# Side-chain replacements in a nanobody against a HalOD1 domain protein

The target was a HalOD1 output domain-containing protein from an unclassified Halobaculum. The site on it comprised an exposed β-strand and the neighbouring helices and loops.

Target sequence: MSQDATVVRTAGDDACRAVIDAVAAARGVRPIDLDTPLYEAVDPDALRALFPADGRPSATTVEFAWTDCLVTVADGGRVTVTRTGSR

Starting binder, a 124-residue nanobody: QVQLQESGGGLVQAGGSLRLSCAASGRTSIIKVMGWFRQAPGKEREFVATVFLKPSLKVYADFVKGRFTLSRDNAKNMVYLQMNSLKPEDTAVYYCGAKRSRRNPLSAEGYDYWGQGTQVTVSS

Co-folded model of the target and the binder:
């Protein structure tokens, strides 16, 4: 209950979908139950451009906060979510 | 018009740390992205790290992941680059850039404003 959760997902054909699914899983809710839309935390077009669906390698790491989660996308689309919420 | 001023460069031994600062002044409300690039002698300017200012999104080149950390002080219009575990290969002039558009944040070509650069030298 009070534990930080880390969730890992692979960004398949949509980096934004992978992020949404990973954050929902880290928070223990369904994606539809997330109260804050992704676009308030990150520009979805920028995220898709950095991790395109065509499988091209990305030599970048992206980091942003969404809700009480820290989201990292790295290694060509590996999504890692850690809950930072404590307050 | 926006002015950028870098500071914090210097000479450090391999394994050491430096913290670069970039102060933005002037009409800063038009800035959407700020970032760090570097240029070694005889090489092209290379992306290091950038941050979208609102909403906040940090992007790092893979070669510096884990060693460099961006941070911001929005009240002071400051962006910082904490550089740890420095290597001789990190030797370069580091430039702060700012742009009015969120598009193509990794390309130096699209940045509207640049500072004068700050030298980082890492000796072995």
């Amino acid at each position: 209950m009070s534990q930080d959760a880390t969730v890992v997902r692979t960004a398949g054909d949509d980096a934004c979908r992978a992020v949404i699914d990973a954050v929902a899983a880290a928070r223990g809710v369904r994606p539809i139950d997330l109260d804050t839309p992704l676009y308030e935390a990150v520009d979805p077009d920028a995220l898709r451009a950095l991790f395109p669906a065509d499988g091209r390698p990305s030599a970048t790491t992206v980091e942003f906060a969404w809700t009480d989660c820290l989201v990292t996308v790295a290694d060509g689309g590996r999504v890692t979510v850690t809950r930072t919420g404590s307050r | 018009q926006v002015q950028l001023q870098e500071s914090g460069g210097g000479l450090v031994q391999a394994g050491g740390s430096l913290r670069l600062s970039c102060a933005a002044s002037g009409r800063t409300s038009i800035i959407k992205v700020m970032g760090w690039f570097r240029q070694a002698p005889g090489k092209e300017r290379e992306f290091v790290a950038t941050v979208f200012l609102k909403p906040s999104l940090k992007v790092y080149a893979d070669f510096v992941k884990g060693r460099f950390t961006l941070s911001r002080d929005n009240a002071k219009n400051m962006v910082y680059l904490q550089m740890n575990s420095l290597k001789p290969e990190d030797t370069a002039v580091y430039y702060c850039g700012a742009k009015r558009s969120r598009r193509n944040p990794l390309s130096a070509e699209g940045y509207d404003y640049w500072g004068q650069g700050t030298q980082v030298t890492v000796s072995s």

All structures and binding outcomes here were predicted by computer, and none was measured. Residues are numbered sequentially along each chain, not by an antibody scheme.

In the starting model, binder Lys58, Tyr60 and Asp62 made backbone hydrogen bonds to target Glu63, Thr61 and Ala59, respectively, much like paired strands in a sheet. Alongside, binder Phe52, Pro55, Leu57 and Val59 in CDR2, with Leu106 in CDR3, covered a largely nonpolar patch. Each candidate was made from the current lead, initially this design, and compared with it.

1. N104P put proline in place of a CDR3 asparagine that had no persistent contact with the target. The predicted effect on affinity was detrimental. The nanobody could no longer be placed reliably. No direct contact explained this, though proline may have distorted the loop.

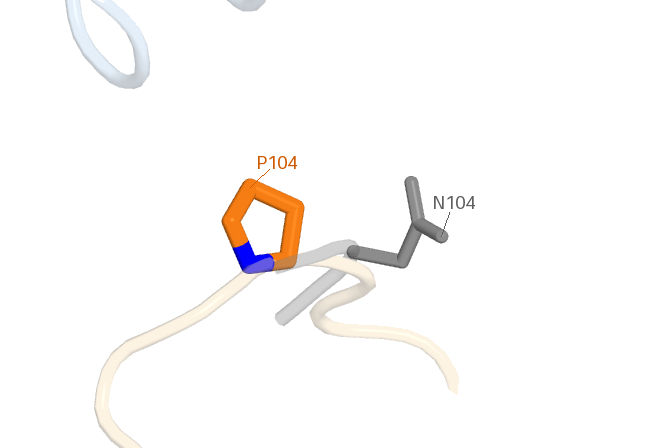
The binder's N104P replacement, with the old side chain gray and the new one orange; target residues, blue in close-ups, are too distant to appear here. Dashes in these pictures mark polar contacts in a single prediction; only those that persist from model to model count as bonds in the text.

2. V59P replaced the CDR2 valine that rested against target Leu50, Thr60 and Val62. The variant was predicted to bind the target worse. No dependable binding mode emerged. Proline lacks an amide hydrogen and fits strands poorly, so it probably disturbed both the backbone pairing and the nonpolar packing.

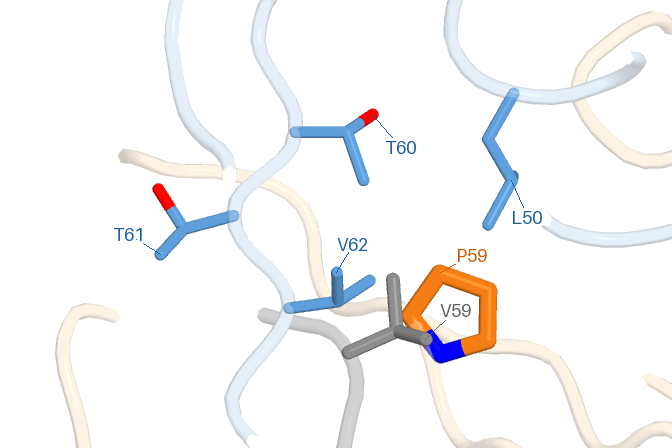
V59P beside target Leu50, Thr60, Thr61 and Val62.

3. S56E put glutamate in place of a CDR2 serine that only grazed target Ala41 and Phe64. In the model, this variant engaged the target far more strongly than the current lead did, and it became the new lead. Glu56 brushed the same residues plus target Glu63, too little to explain such a gain. An effect on the conformation of CDR2 was one possibility.

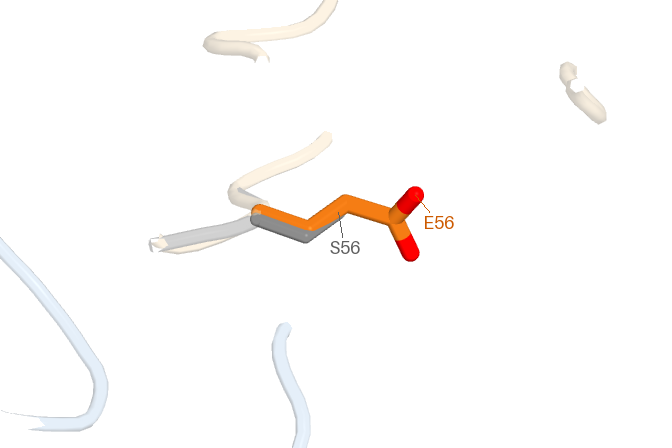
S56E, with no target residue near enough to be drawn.

4. F52W enlarged the CDR2 aromatic ring that lay against target Ala46. For this variant, binding was expected to be much weaker than the current lead's. Trp52 reached target Leu50 as well as Ala46, and binder Arg102 met target Asp43. However, binder Lys58 lost its salt bridge to target Glu63, and binder Asp62 its hydrogen bond to the backbone of target Thr60. The bulkier ring may have levered the binder away from the strand.

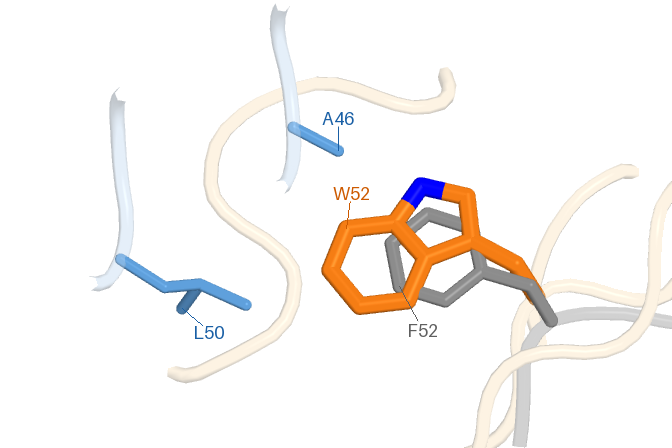
F52W with target Ala46 and Leu50.

5. K58D reversed the charge of the CDR2 lysine that held target Glu63 through both a backbone hydrogen bond and a salt bridge. The prediction was that K58D greatly weakened binding. The model found no convincing complex, plausibly because aspartate set like charges together at the strand pairing.

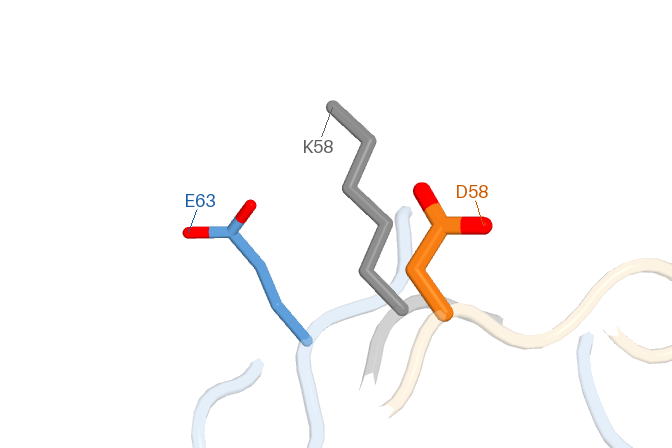
K58D with target Glu63.

6. R103S exchanged a CDR3 arginine, which had no lasting target contact, for a small polar residue. No appreciable effect on affinity was expected, and the replacement was not kept. Ser103 likewise found no steady partner, suggesting that length and charge here mattered little to the interface.

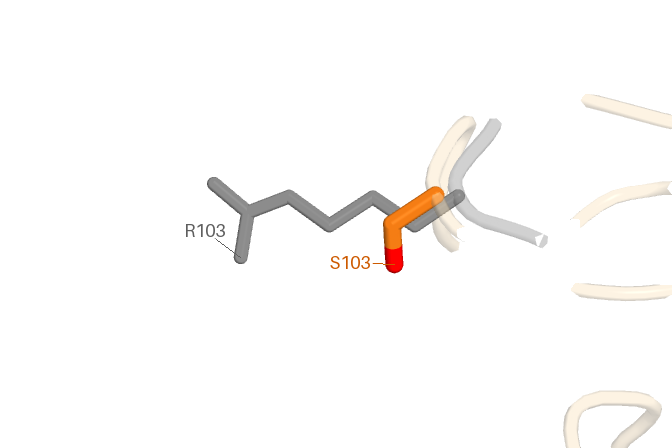
R103S, with no target residue within drawing range.

7. P55N replaced the CDR2 proline that, in the current lead, sat against target Glu40, Ala41 and Val42. The variant was predicted to bind far worse. Its position on the target became uncertain. A flexible, polar asparagine probably supplied neither the backbone restraint nor the compact nonpolar surface that proline offered to the end of this helix.

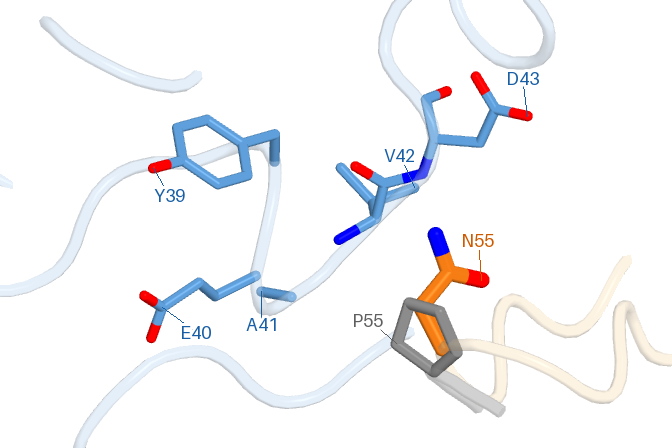
P55N alongside target residues Tyr39 through Asp43.

8. L106V shortened the CDR3 leucine that leaned on target Leu50. As modelled, this variant engaged the target more strongly than the current lead did, so L106V was carried forward with S56E. Val106 only skimmed target Leu50 and Thr60, while binder Asp62 gained a hydrogen bond to target Thr61. The smaller side chain may have let the framework settle closer to the strand.

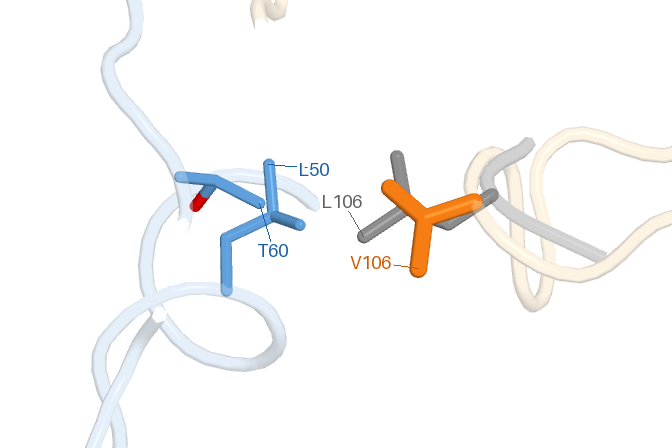
L106V with target Leu50 and Thr60.

9. P105F put an aromatic ring in place of a CDR3 proline that lightly touched target Leu50. Binding was expected to be much weaker than the current lead's. Phe105 made fuller contact with that leucine, but the salt bridge from binder Lys58 to target Glu63 disappeared. Added bulk or lost loop rigidity may have shifted the binder at a cost greater than the local gain.

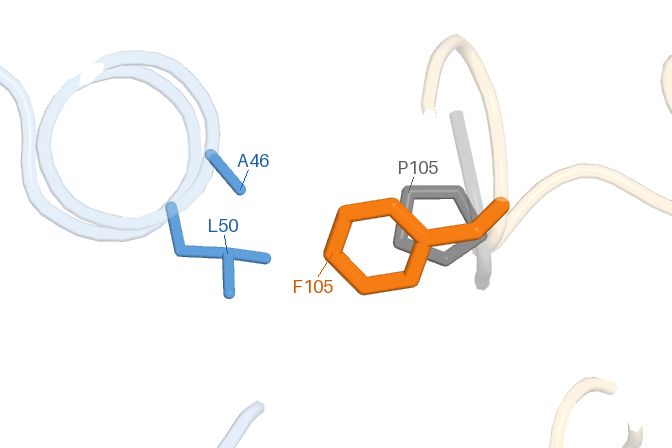
P105F near target Ala46 and Leu50.

10. V59L lengthened by one carbon the CDR2 valine seated among target Leu50, Thr60 and Val62. The calculation suggested that V59L sharply weakened binding. It gave no trustworthy arrangement of the two proteins. Hydrophobicity alone thus seemed insufficient: the position probably needed valine's compact shape and its preference for an extended backbone.

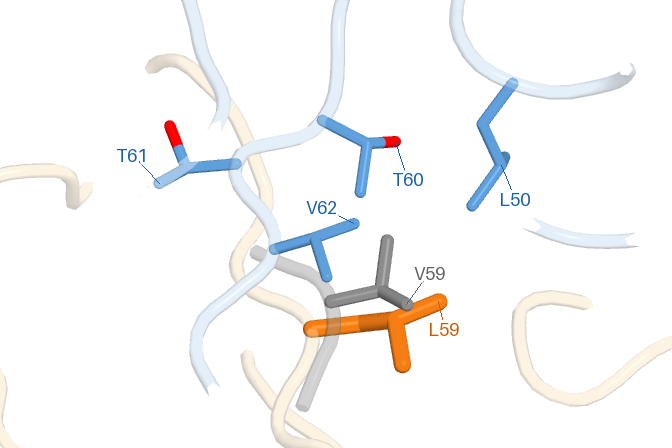
V59L among target Leu50, Thr60, Thr61 and Val62.

11. L57I moved the branch point of the CDR2 leucine that contacted target Val42, Val62 and Phe64. The computed effect on affinity was strongly detrimental. Ile57 kept target Val42 and Phe64 but lost Val62, and binder Lys58 lost its salt bridge to target Glu63. Branching next to the backbone may have crowded this position and displaced the adjoining strand.

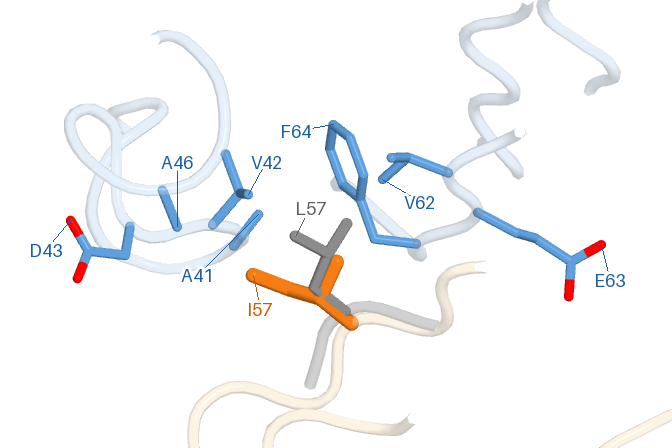
L57I with nearby target residues, including Val42, Val62, Glu63 and Phe64.

12. V59P was now made in the lead carrying S56E+L106V, where binder Val59 still lay against target Leu50, Thr60 and Val62. The variant was predicted to bind much worse. Again there was no well-defined complex, so the gains elsewhere apparently could not compensate for a proline within the paired strand.

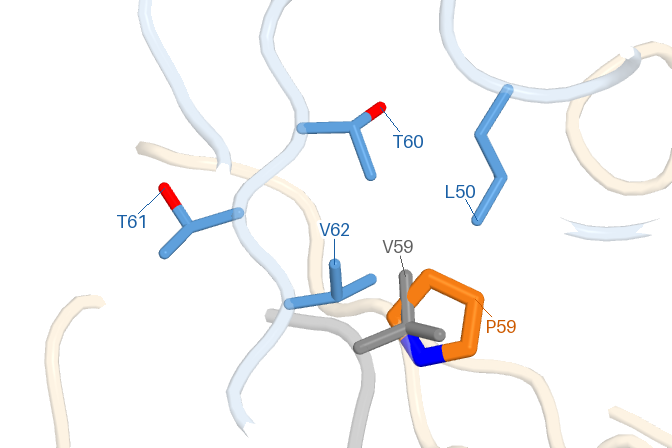
V59P shown with target Leu50 and Thr60 through Val62.

13. L57Y introduced an aromatic side chain where the CDR2 leucine met target Val42, Val62 and Phe64. In the prediction, it engaged the target about as strongly as the current lead did, and leucine stayed. Tyr57 retained target Val42 and Phe64 and traded Val62 for Asp43, while binder Phe52 came off target Ala46. Gains and losses may have cancelled. Since tyrosine also gave up target Val62, that loss alone was unlikely to explain the isoleucine result.

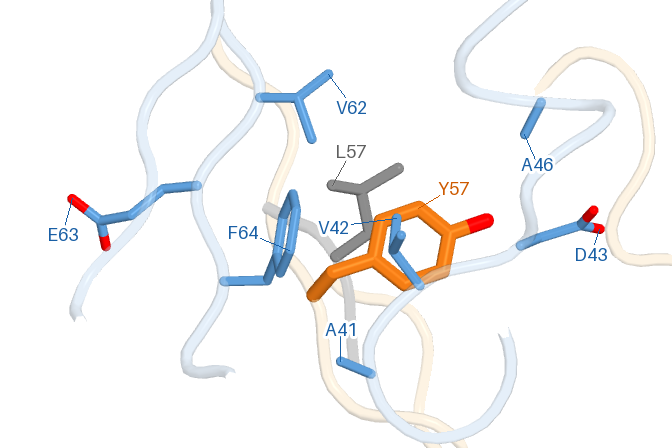
L57Y amid target residues including Val42, Asp43, Ala46, Val62 and Phe64.

14. P55Y placed a large aromatic residue where the CDR2 proline met target Glu40, Ala41 and Val42. Expected binding was far weaker than the current lead's. Tyr55 kept those neighbours and added target Asp43, while binder Pro105 and Val106 settled onto target Leu50 and Thr60, respectively. Yet the binder lost the Lys58 salt bridge and the hydrogen bond from Asp62 to the target's Thr60 backbone. As with F52W, extra packing seemed to come at the expense of alignment along the strand.

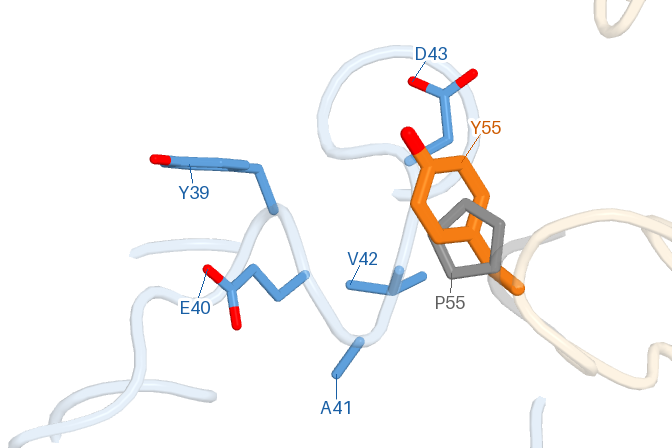
P55Y beside target Tyr39, Glu40, Ala41, Val42 and Asp43.

15. V106G removed the CDR3 side chain that made glancing contact with target Leu50 and Thr60. The model indicated that V106G greatly weakened binding. The nanobody had no reliable placement. Although trimming leucine to valine had helped, glycine probably left the loop too flexible or this edge of the patch uncovered.

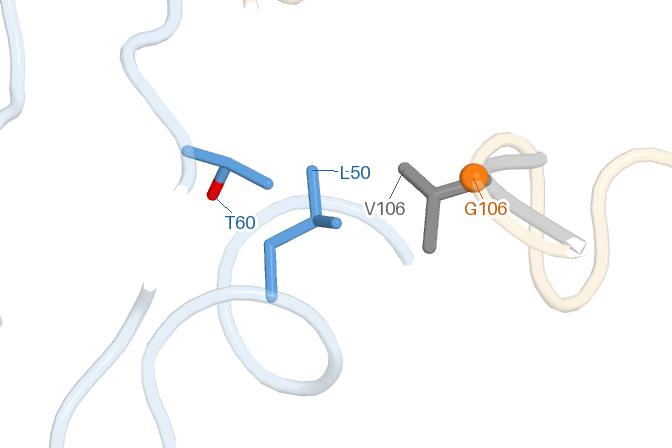
V106G with target Leu50 and Thr60.

16. L57M substituted an unbranched side chain for the CDR2 leucine lying against target Val42, Val62 and Phe64. The predicted effect on affinity was beneficial, and L57M joined S56E+L106V in the current lead. Met57 had the same partners, so no new contact accounted for the gain. Its flexibility may have allowed a closer fit with less strain.

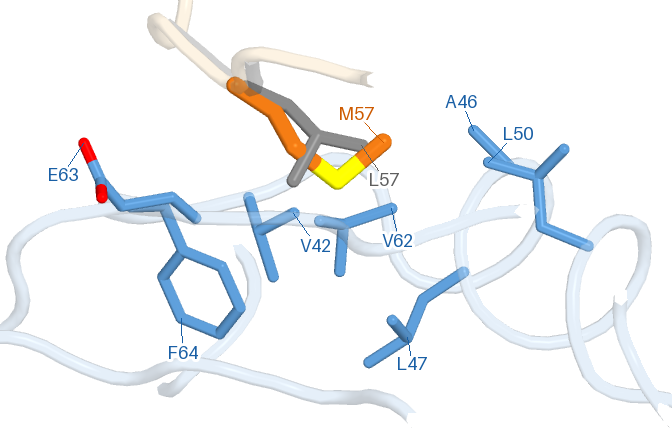
L57M surrounded by target residues including Val42, Leu47, Leu50, Val62 and Phe64.

17. R102T replaced a CDR3 arginine that, in the current lead, lay against target Asp43 and formed a salt bridge with it. The variant was predicted to bind about as well, and arginine was retained. Thr102 scarcely reached the aspartate. The salt bridge presumably contributed little overall, as often happens when attraction is offset by the cost of taking charges out of water.

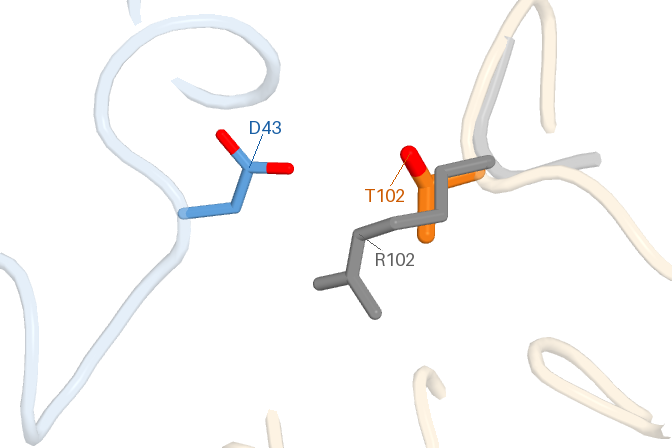
R102T with target Asp43.

18. V33A trimmed a CDR1 valine that made no consistent contact with the target. The modelled variant engaged the target less strongly than the current lead did and was dropped. Ala33 had no steady partner either, although binder Pro105 now pressed on target Leu50. The contacts did not explain the decline; valine may have supported the binding loops from within.

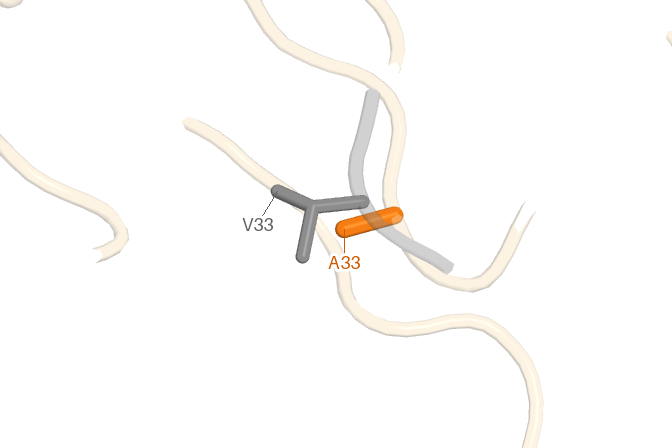
V33A, with no target residue close enough to show.

The best design overall was S56E+L57M+L106V, which had a confidently modelled interface and was predicted to bind far better than the starting nanobody.

Final sequence: QVQLQESGGGLVQAGGSLRLSCAASGRTSIIKVMGWFRQAPGKEREFVATVFLKPEMKVYADFVKGRFTLSRDNAKNMVYLQMNSLKPEDTAVYYCGAKRSRRNPVSAEGYDYWGQGTQVTVSS

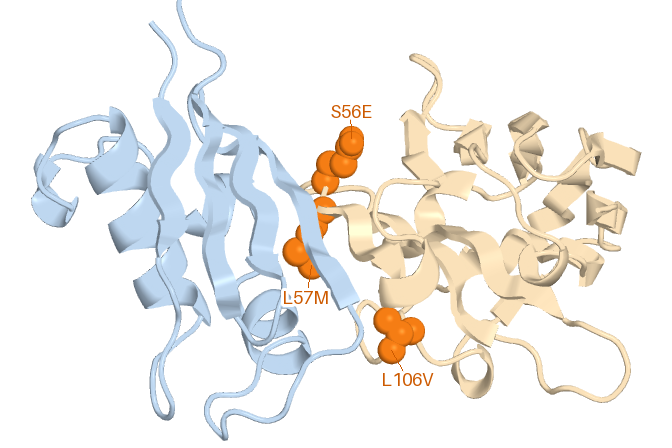
The whole final complex, with the target pale blue, the binder pale orange and the side chains that differ from the start as orange spheres.

Taken together, the predictions favored a binder that paired with the target's exposed strand through Lys58, Tyr60 and Asp62 and covered the adjacent patch with closely fitted nonpolar side chains. These were Phe52 on target Ala46, rigid Pro55 on target Glu40 to Val42, flexible Met57 on target Val42, Val62 and Phe64, and compact Val59 on target Leu50, Thr60 and Val62. At the margins, they favored glutamate at binder position 56 and valine at 106, while 102 and 103 tolerated small polar residues.

Lysine was preferred to aspartate at binder position 58. Its salt bridge vanished in several poor candidates but was not evident in the final design either, so it may have reflected alignment more than it supplied strength. The predictions argued against larger rings at binder positions 52, 55 and 105, asparagine at 55, isoleucine at 57, leucine or proline at 59, proline at 104, and cutting back the valines at 33 and 106. Above all, they favored preserving the fit along the strand over adding bulk to reach more of the target.